# A helical minibinder against a *Pseudomonas* molybdenum cofactor cytidylyltransferase

Target sequence: MLAAGFSRRFGSDKRRARLAGGQTLLAASLALPFSELPEVWVVLRPEDDPRELSVPRGVRVLHSAHAAHGMGHSLADGVRSLAPHSEAEVLAIFLGDMPWIGADSLRCLLAQAAPDAIVVPTFAGQPGHPVLFGRSFWPELQLLRGDNGAREVIRANPQAVRRVAVSDPAILRDVDTPQCIE

Starting design, a 65-residue minibinder: HFHHLSAEEREALLEPLKKLIVALFKELNAVRDSDDGDSAGGRAERRALNRAIDRVIELYKAVQQ

Here is the predicted structure of the unmutated complex.
Amino acid sequence: MLAAGFSRRFGSDKRRARLAGGQTLLAASLALPFSELPEVWVVLRPEDDPRELSVPRGVRVLHSAHAAHGMGHSLADGVRSLAPHSEAEVLAIFLGDMPWIGADSLRCLLAQAAPDAIVVPTFAGQPGHPVLFGRSFWPELQLLRGDNGAREVIRANPQAVRRVAVSDPAILRDVDTPQCIE
Amino acid sequence: HFHHLSAEEREALLEPLKKLIVALFKELNAVRDSDDGDSAGGRAERRALNRAIDRVIELYKAVQQ
Repeated sequence: MLAAGFSRRFGSDKRRARLAGGQTLLAASLALPFSELPEVWVVLRPEDDPRELSVPRGVRVLHSAHAAHGMGHSLADGVRSLAPHSEAEVLAIFLGDMPWIGADSLRCLLAQAAPDAIVVPTFAGQPGHPVLFGRSFWPELQLLRGDNGAREVIRANPQAVRRVAVSDPAILRDVDTPQCIE
Repeated sequence: HFHHLSAEEREALLEPLKKLIVALFKELNAVRDSDDGDSAGGRAERRALNRAIDRVIELYKAVQQ
């Protein structure tokens, strides 16, 4: 889960904003991966306290020293830190502001996962999140820089991309304004 | 409201709803990426687009059942 980004457009720390059910946005976005996956890592800013962000116990915390340099650096720091400590063959990249993704969508993606594949969900042809990266691509993820996310690795490896059509528009949907969660 | 539809009738309703959802997301992203996306006008437009997206997704889910 990438959660080290800054919420300048939101007007406050988006990760702490509460949904109608009382969960923080970050905790709500972690709920699906925490319930469905054997291990979950969250990338935070160096100064972040995971307890103040309502990160569930059992989620492994990584602090990105380069969080201010953009999402590509945060993802690269995260993969570099987790790779020596994980035997997983596939990495799912979630964003910390997408709380509505359905379990059925994730399970469809996992069914197509392989160590040498990149799995991209689509809704009506539009790519969304999470994107699943087989372990063969983790070295390339570790080289990401600036504000560029994982899309560069996807574009560099078109032969490895498996597009999975899902019926869930939530794969496109993040929280953009405080009204999105009211 | 949609419990009497055939599978073919459902698909005929779902297809334009899917296209509308994608079009609304593309418009929202265009506003976010514009120079005035964070202005008072830009914020109002993003709020309206997010509300429209909510309503269309709600209808889409109701038709899916």

Two binder helices lie across a site built from the target's Arg9, the loop around Phe123, and the helices and loops between Ser167 and Cys180. All structures and binding outcomes described here are computed, and none has been measured. Each candidate is compared with the parent, the best design up to that point.

## The flanks of the site

The first candidate has glycine in place of Arg47, which rests on the target's Gln179, and leucine in place of Tyr60, which contacts the target's Phe123, Pro169 and Ser167 backbone. For this variant, predicted affinity holds steady, and the parent is kept. Gly47 makes no stable contact and Leu60 only grazes Phe123, although new hydrogen bonds from the binder's Asn50 to the target's Arg173 may compensate.

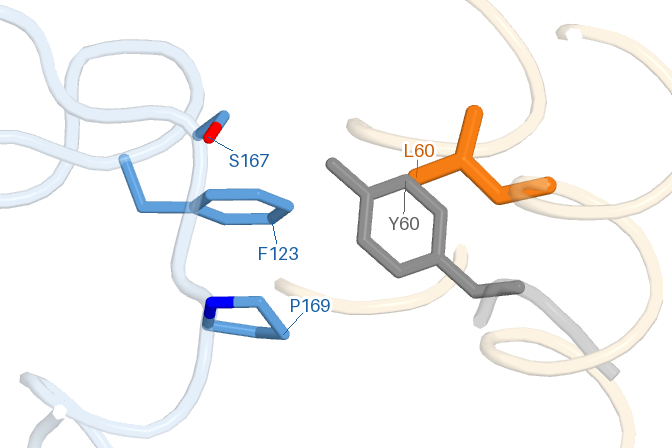
Leucine (orange) in place of Tyr60 (gray), with the target's Phe123, Ser167 and Pro169 (blue). The close-ups each come from a single predicted structure, whose polar contacts are dashed; the description keeps to bonds found in a majority of the models.

Next comes phenylalanine in place of Val22, which sits in helix 1 against the target's Phe123 and Gln126. Predicted affinity is far lower than the parent's. No reliable binding arrangement emerges, perhaps because the ring is too bulky for this position.

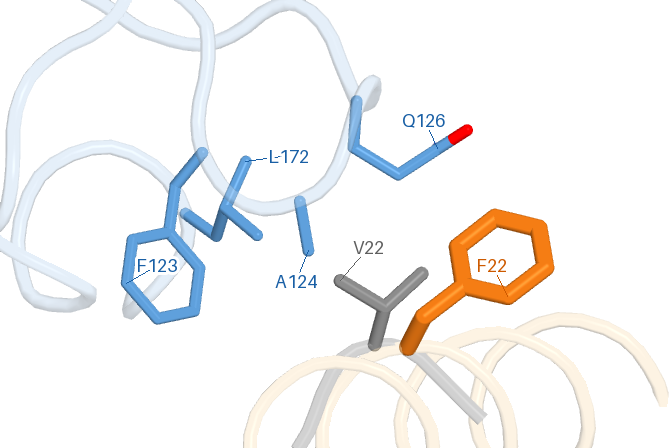
Phenylalanine in place of Val22, with the target's Phe123, Ala124, Gln126 and Leu172.

Methionine in place of Asp54, the salt-bridge partner of the target's Arg173, is paired with isoleucine in place of Tyr60. The modelled effect is to reduce binding sharply. Met54 lies against Arg173 without pairing its charge, Ile60 keeps Phe123 and Pro169 but loses the Ser167 hydrogen bond, and helix 1 sheds contacts. Either change could be responsible.

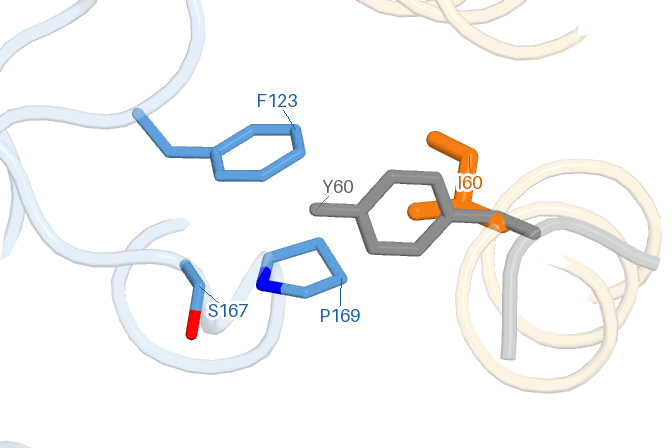
Isoleucine in place of Tyr60, with the target's Phe123, Ser167 and Pro169.

Alanine in place of Arg47 shortens the side chain that meets the target's Gln179. Relative to the parent, the predicted interaction is neither stronger nor weaker. Ala47 hardly reaches Gln179, so that contact seems to matter little.

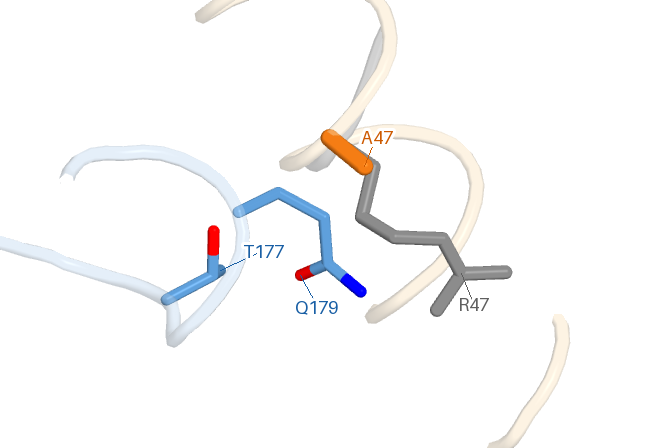
Alanine in place of Arg47, with the target's Thr177 and Gln179.

## The surface around the target's Arg173

One candidate combines leucine in place of Phe25, which covers the target's Leu172 and Arg173, with valine in place of Arg32, which forms salt bridges to the target's Asp174 and Asp176 and a backbone hydrogen bond with Arg9. The pair is expected to weaken the complex greatly. The binder cannot be placed with confidence. Valine cannot pair with the aspartates, a plausible cause, but that change is not isolated.

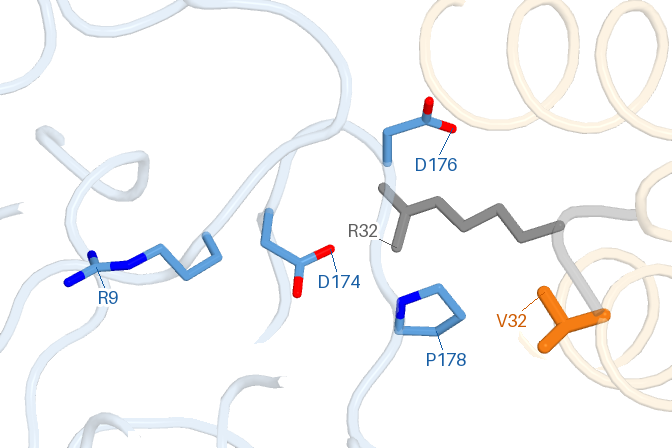
Valine in place of Arg32, with the target's Arg9, Asp174, Asp176 and Pro178.

Another has alanine in place of Lys18, which touches the target's Phe123, and methionine in place of Ile57, which lies on the target's Pro169 and Arg173. When both are introduced, the modelled complex is tighter, and this candidate becomes the parent. Ala18 still meets Phe123, Met57 adds the target's Ala170 to its contacts, and the binder's Ile53 now reaches Arg173. Flexible methionine may fit the surface more closely, though the credit cannot be divided.

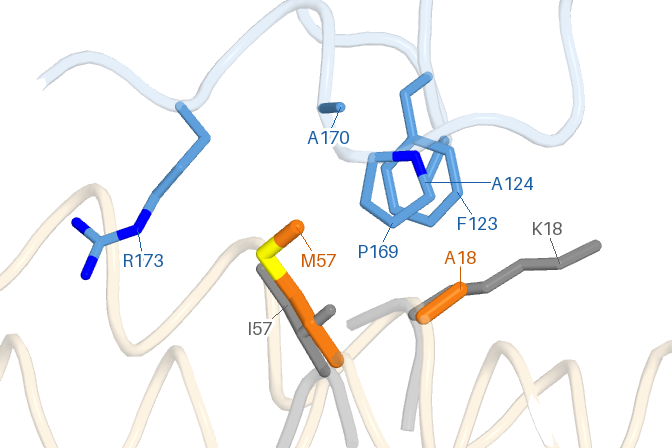
Methionine in place of Ile57 and alanine in place of Lys18, with the target's Phe123, Ala124, Pro169, Ala170 and Arg173.

Threonine in place of Ile53 alters that helix 2 contact with the target's Arg173. Predicted affinity declines. Thr53 still touches Arg173, so the contacts offer no clear explanation, although threonine is less hydrophobic and less suited to a helix.

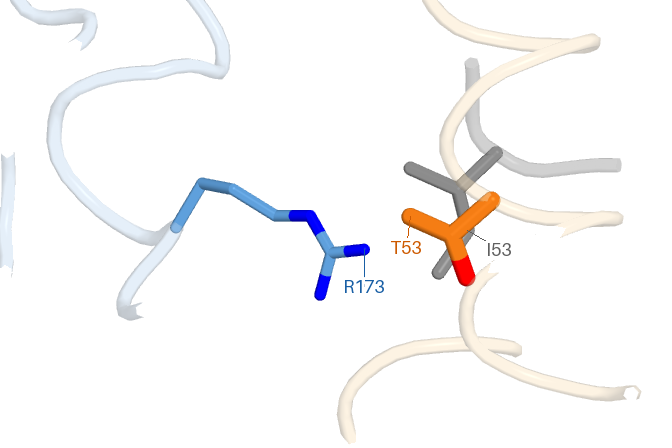
Threonine in place of Ile53, with the target's Arg173.

Methionine in place of Phe25 and glutamate in place of Asp54 change two neighbours of the target's Arg173. Computed affinity is similar to the parent's, and neither change is kept. Met25 preserves the packing on Leu172 and Arg173, whereas Glu54 scarcely touches the arginine. The salt bridge thus appears dispensable, at least when the negative charge remains.

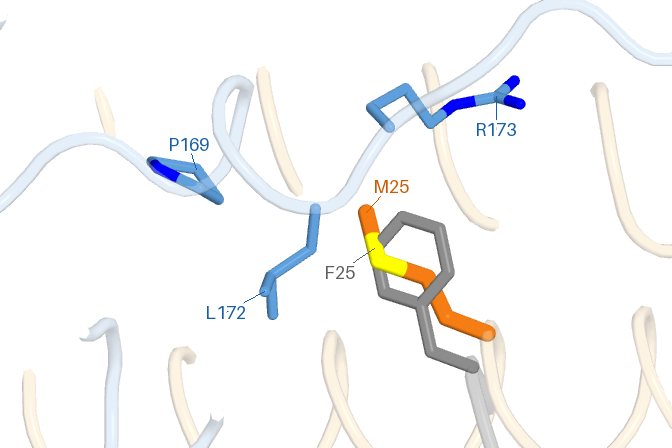
Methionine in place of Phe25, with the target's Pro169, Leu172 and Arg173.

## Helix 2 and the target's Pro169

Lys61 has no stable contact with the target, and the next candidate has tyrosine in its place. The predicted effect is to improve binding, and Tyr61 joins Ala18 and Met57 in the parent. It lies against the target's Asp168 and Pro169 and hydrogen-bonds to Asp168. Aromatic rings pair well with proline, and the hydroxyl probably adds a polar anchor.

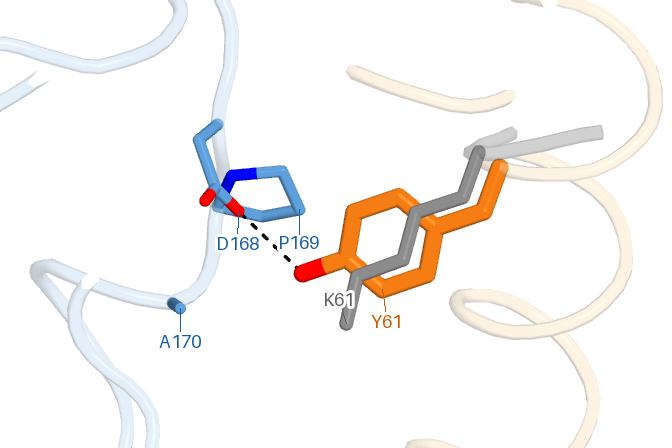
Tyrosine in place of Lys61, with the target's Asp168, Pro169 and Ala170.

Tyrosine in place of Met57 puts a ring where methionine spans the target's Pro169 and Arg173. Relative to the parent, the modelled interaction is much weaker. Tyr57 retains only Pro169, suggesting that a rigid ring fits poorly between the two.

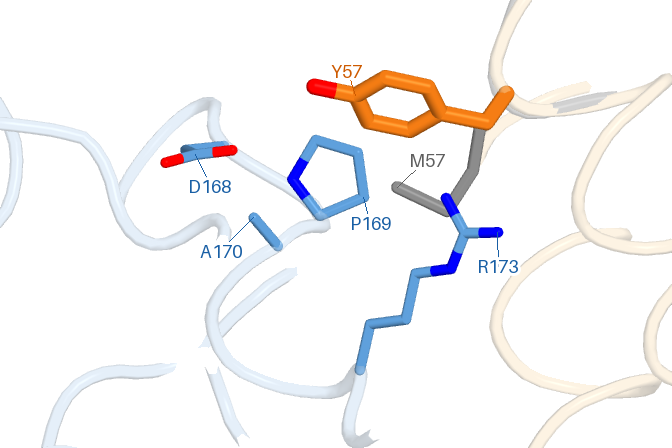
Tyrosine in place of Met57, with the target's Asp168, Pro169, Ala170 and Arg173.

Lysine in place of Met57 brings a positive charge to the same spot. It is expected to weaken the complex severely. Lys57 keeps Pro169 but leaves Arg173 for a salt bridge with the target's Asp174. The binder shifts, and its Asn50 loses the target's Asp176 and Cys180, so the new charge pair apparently costs more than it returns.

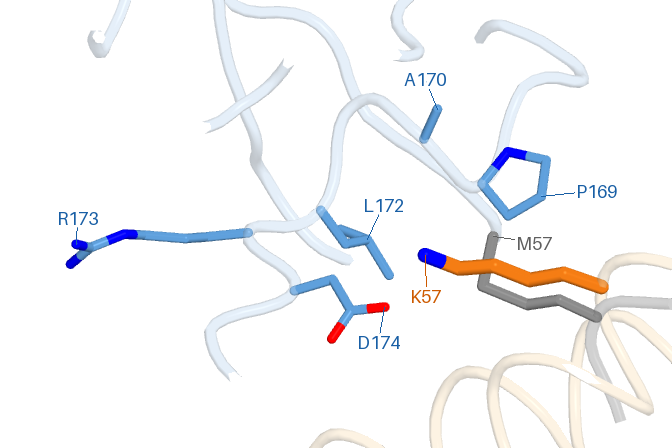
Lysine in place of Met57, with the target's Pro169, Ala170, Leu172, Arg173 and Asp174.

Isoleucine in place of Tyr61, the partner of the target's Asp168 and Pro169, accompanies arginine in place of Gln64, which hydrogen-bonds to the target's Ser167 backbone. When these are introduced, the predicted complex is weaker. Arg64 keeps that bond, but Ile61 makes no lasting contact, which makes it the likelier cause.

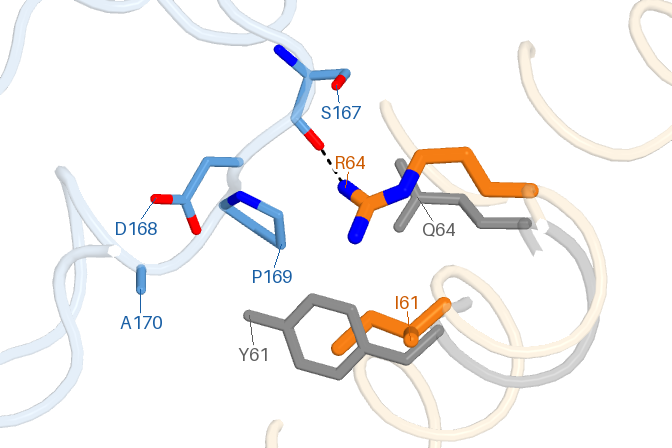
Arginine in place of Gln64 and isoleucine in place of Tyr61, with the target's Ser167, Asp168, Pro169 and Ala170.

Phenylalanine in place of Tyr61 removes just the hydroxyl that faces the target's Asp168. For this variant, computed affinity declines. Phe61 stays on Pro169 but loses Asp168 entirely, implying that the hydroxyl contributes alongside the ring.

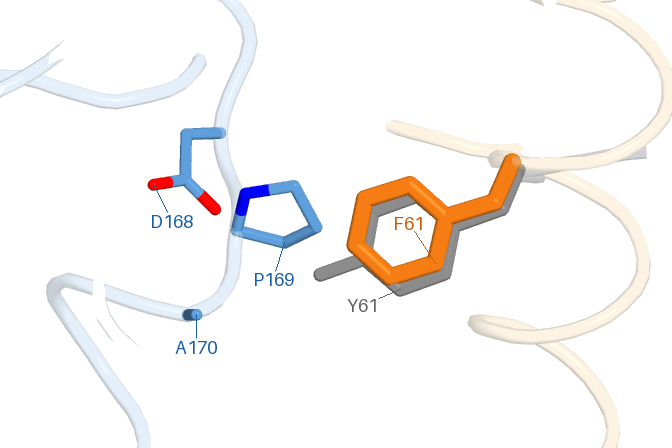
Phenylalanine in place of Tyr61, with the target's Asp168, Pro169 and Ala170.

## Packing from the target's Phe123 to Cys180

Valine in place of Phe25, over the target's Leu172 and Arg173, comes with serine in place of Asn50, which hydrogen-bonds to the target's Asp176 and touches Cys180. Predicted affinity is comparable to that of the parent, which stays. Val25 keeps Leu172, Ser50 makes a backbone hydrogen bond with Arg173, and the binder's Tyr61 loses Asp168. The new bond and added packing by the binder's Ile53 and Met57 may offset the losses.

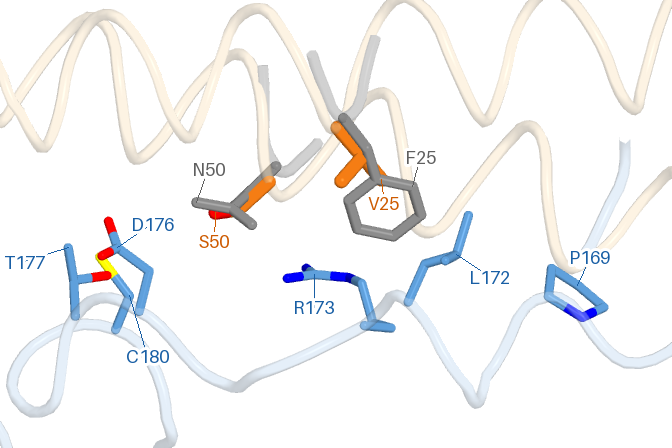
Serine in place of Asn50 and valine in place of Phe25, with the target's Pro169, Leu172, Arg173, Asp176, Thr177 and Cys180.

Alanine in place of Met57 trims the side chain bridging the target's Pro169 and Arg173. The modelled effect is to reduce binding. Ala57 touches only Arg173, and the binder's Tyr61 lets go of Asp168. Alanine is probably too short to fill the space.

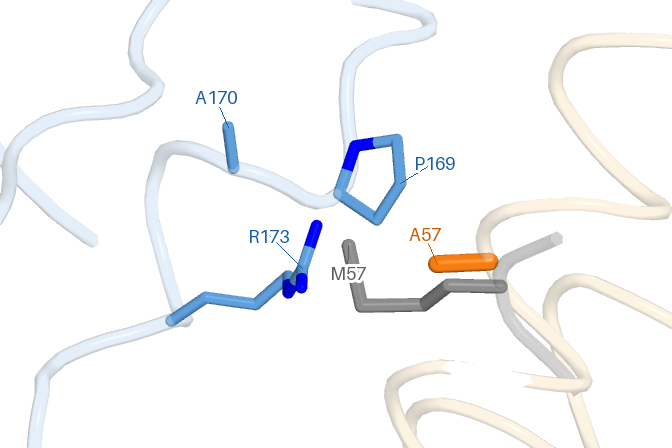
Alanine in place of Met57, with the target's Pro169, Ala170 and Arg173.

Valine in place of Phe25 is also tried alone, removing the ring from the target's Leu172 and Arg173. Relative to the parent, the predicted interaction is essentially unchanged. Val25 merely brushes Leu172, while the binder's Asn50 and Ile53 pick up Arg173. This tolerance points to Arg32 as the likelier source of the earlier loss with Leu25 and Val32.

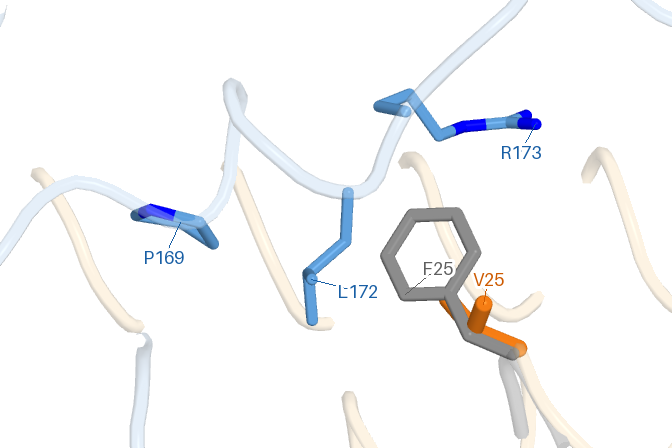
Valine in place of Phe25, with the target's Pro169, Leu172 and Arg173.

Phenylalanine in place of Tyr60 changes a residue that, in this parent, lies on the target's Phe123 and Pro169. It is expected to leave the complex about as strong, and is not adopted. Phe60 keeps both contacts, so the hydroxyl seems unnecessary here.

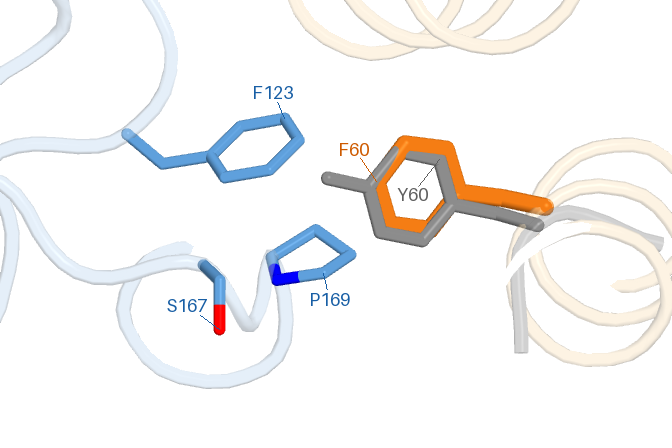
Phenylalanine in place of Tyr60, with the target's Phe123, Ser167 and Pro169.

## What the target asks of a binder

The best design carries Ala18, Met57 and Tyr61. Its interface is confidently modelled, and it is predicted to bind far better than the starting design.

Final sequence: HFHHLSAEEREALLEPLAKLIVALFKELNAVRDSDDGDSAGGRAERRALNRAIDRVMELYYAVQQ

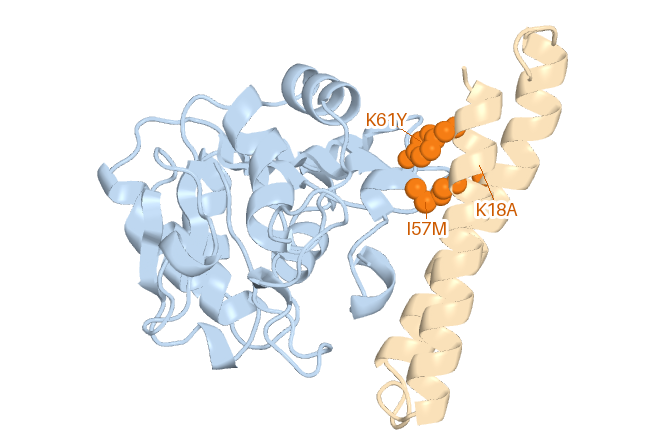
The whole final complex, with the target in pale blue, the binder in pale orange and the side chains that differ from the start as orange spheres.

The predictions favor close packing around the target's Pro169. Binder position 57 suits a long, flexible, uncharged side chain that also reaches the target's Arg173, and position 61 suits tyrosine, whose hydroxyl meets the target's Asp168. They also favor keeping the binder's Val22 compact beside the target's Phe123 and its Ile53 hydrophobic. Less certainly, since the evidence comes from paired changes, they favor Arg32 opposite the target's Asp174 and Asp176, and an acidic residue at binder position 54.

Binder positions 25 and 47 tolerate smaller residues, and position 60 accepts either tyrosine or phenylalanine. The changes to avoid, on these predictions, are a bulky ring at 22, threonine at 53, tyrosine, lysine or alanine at 57, and loss of the hydroxyl at 61.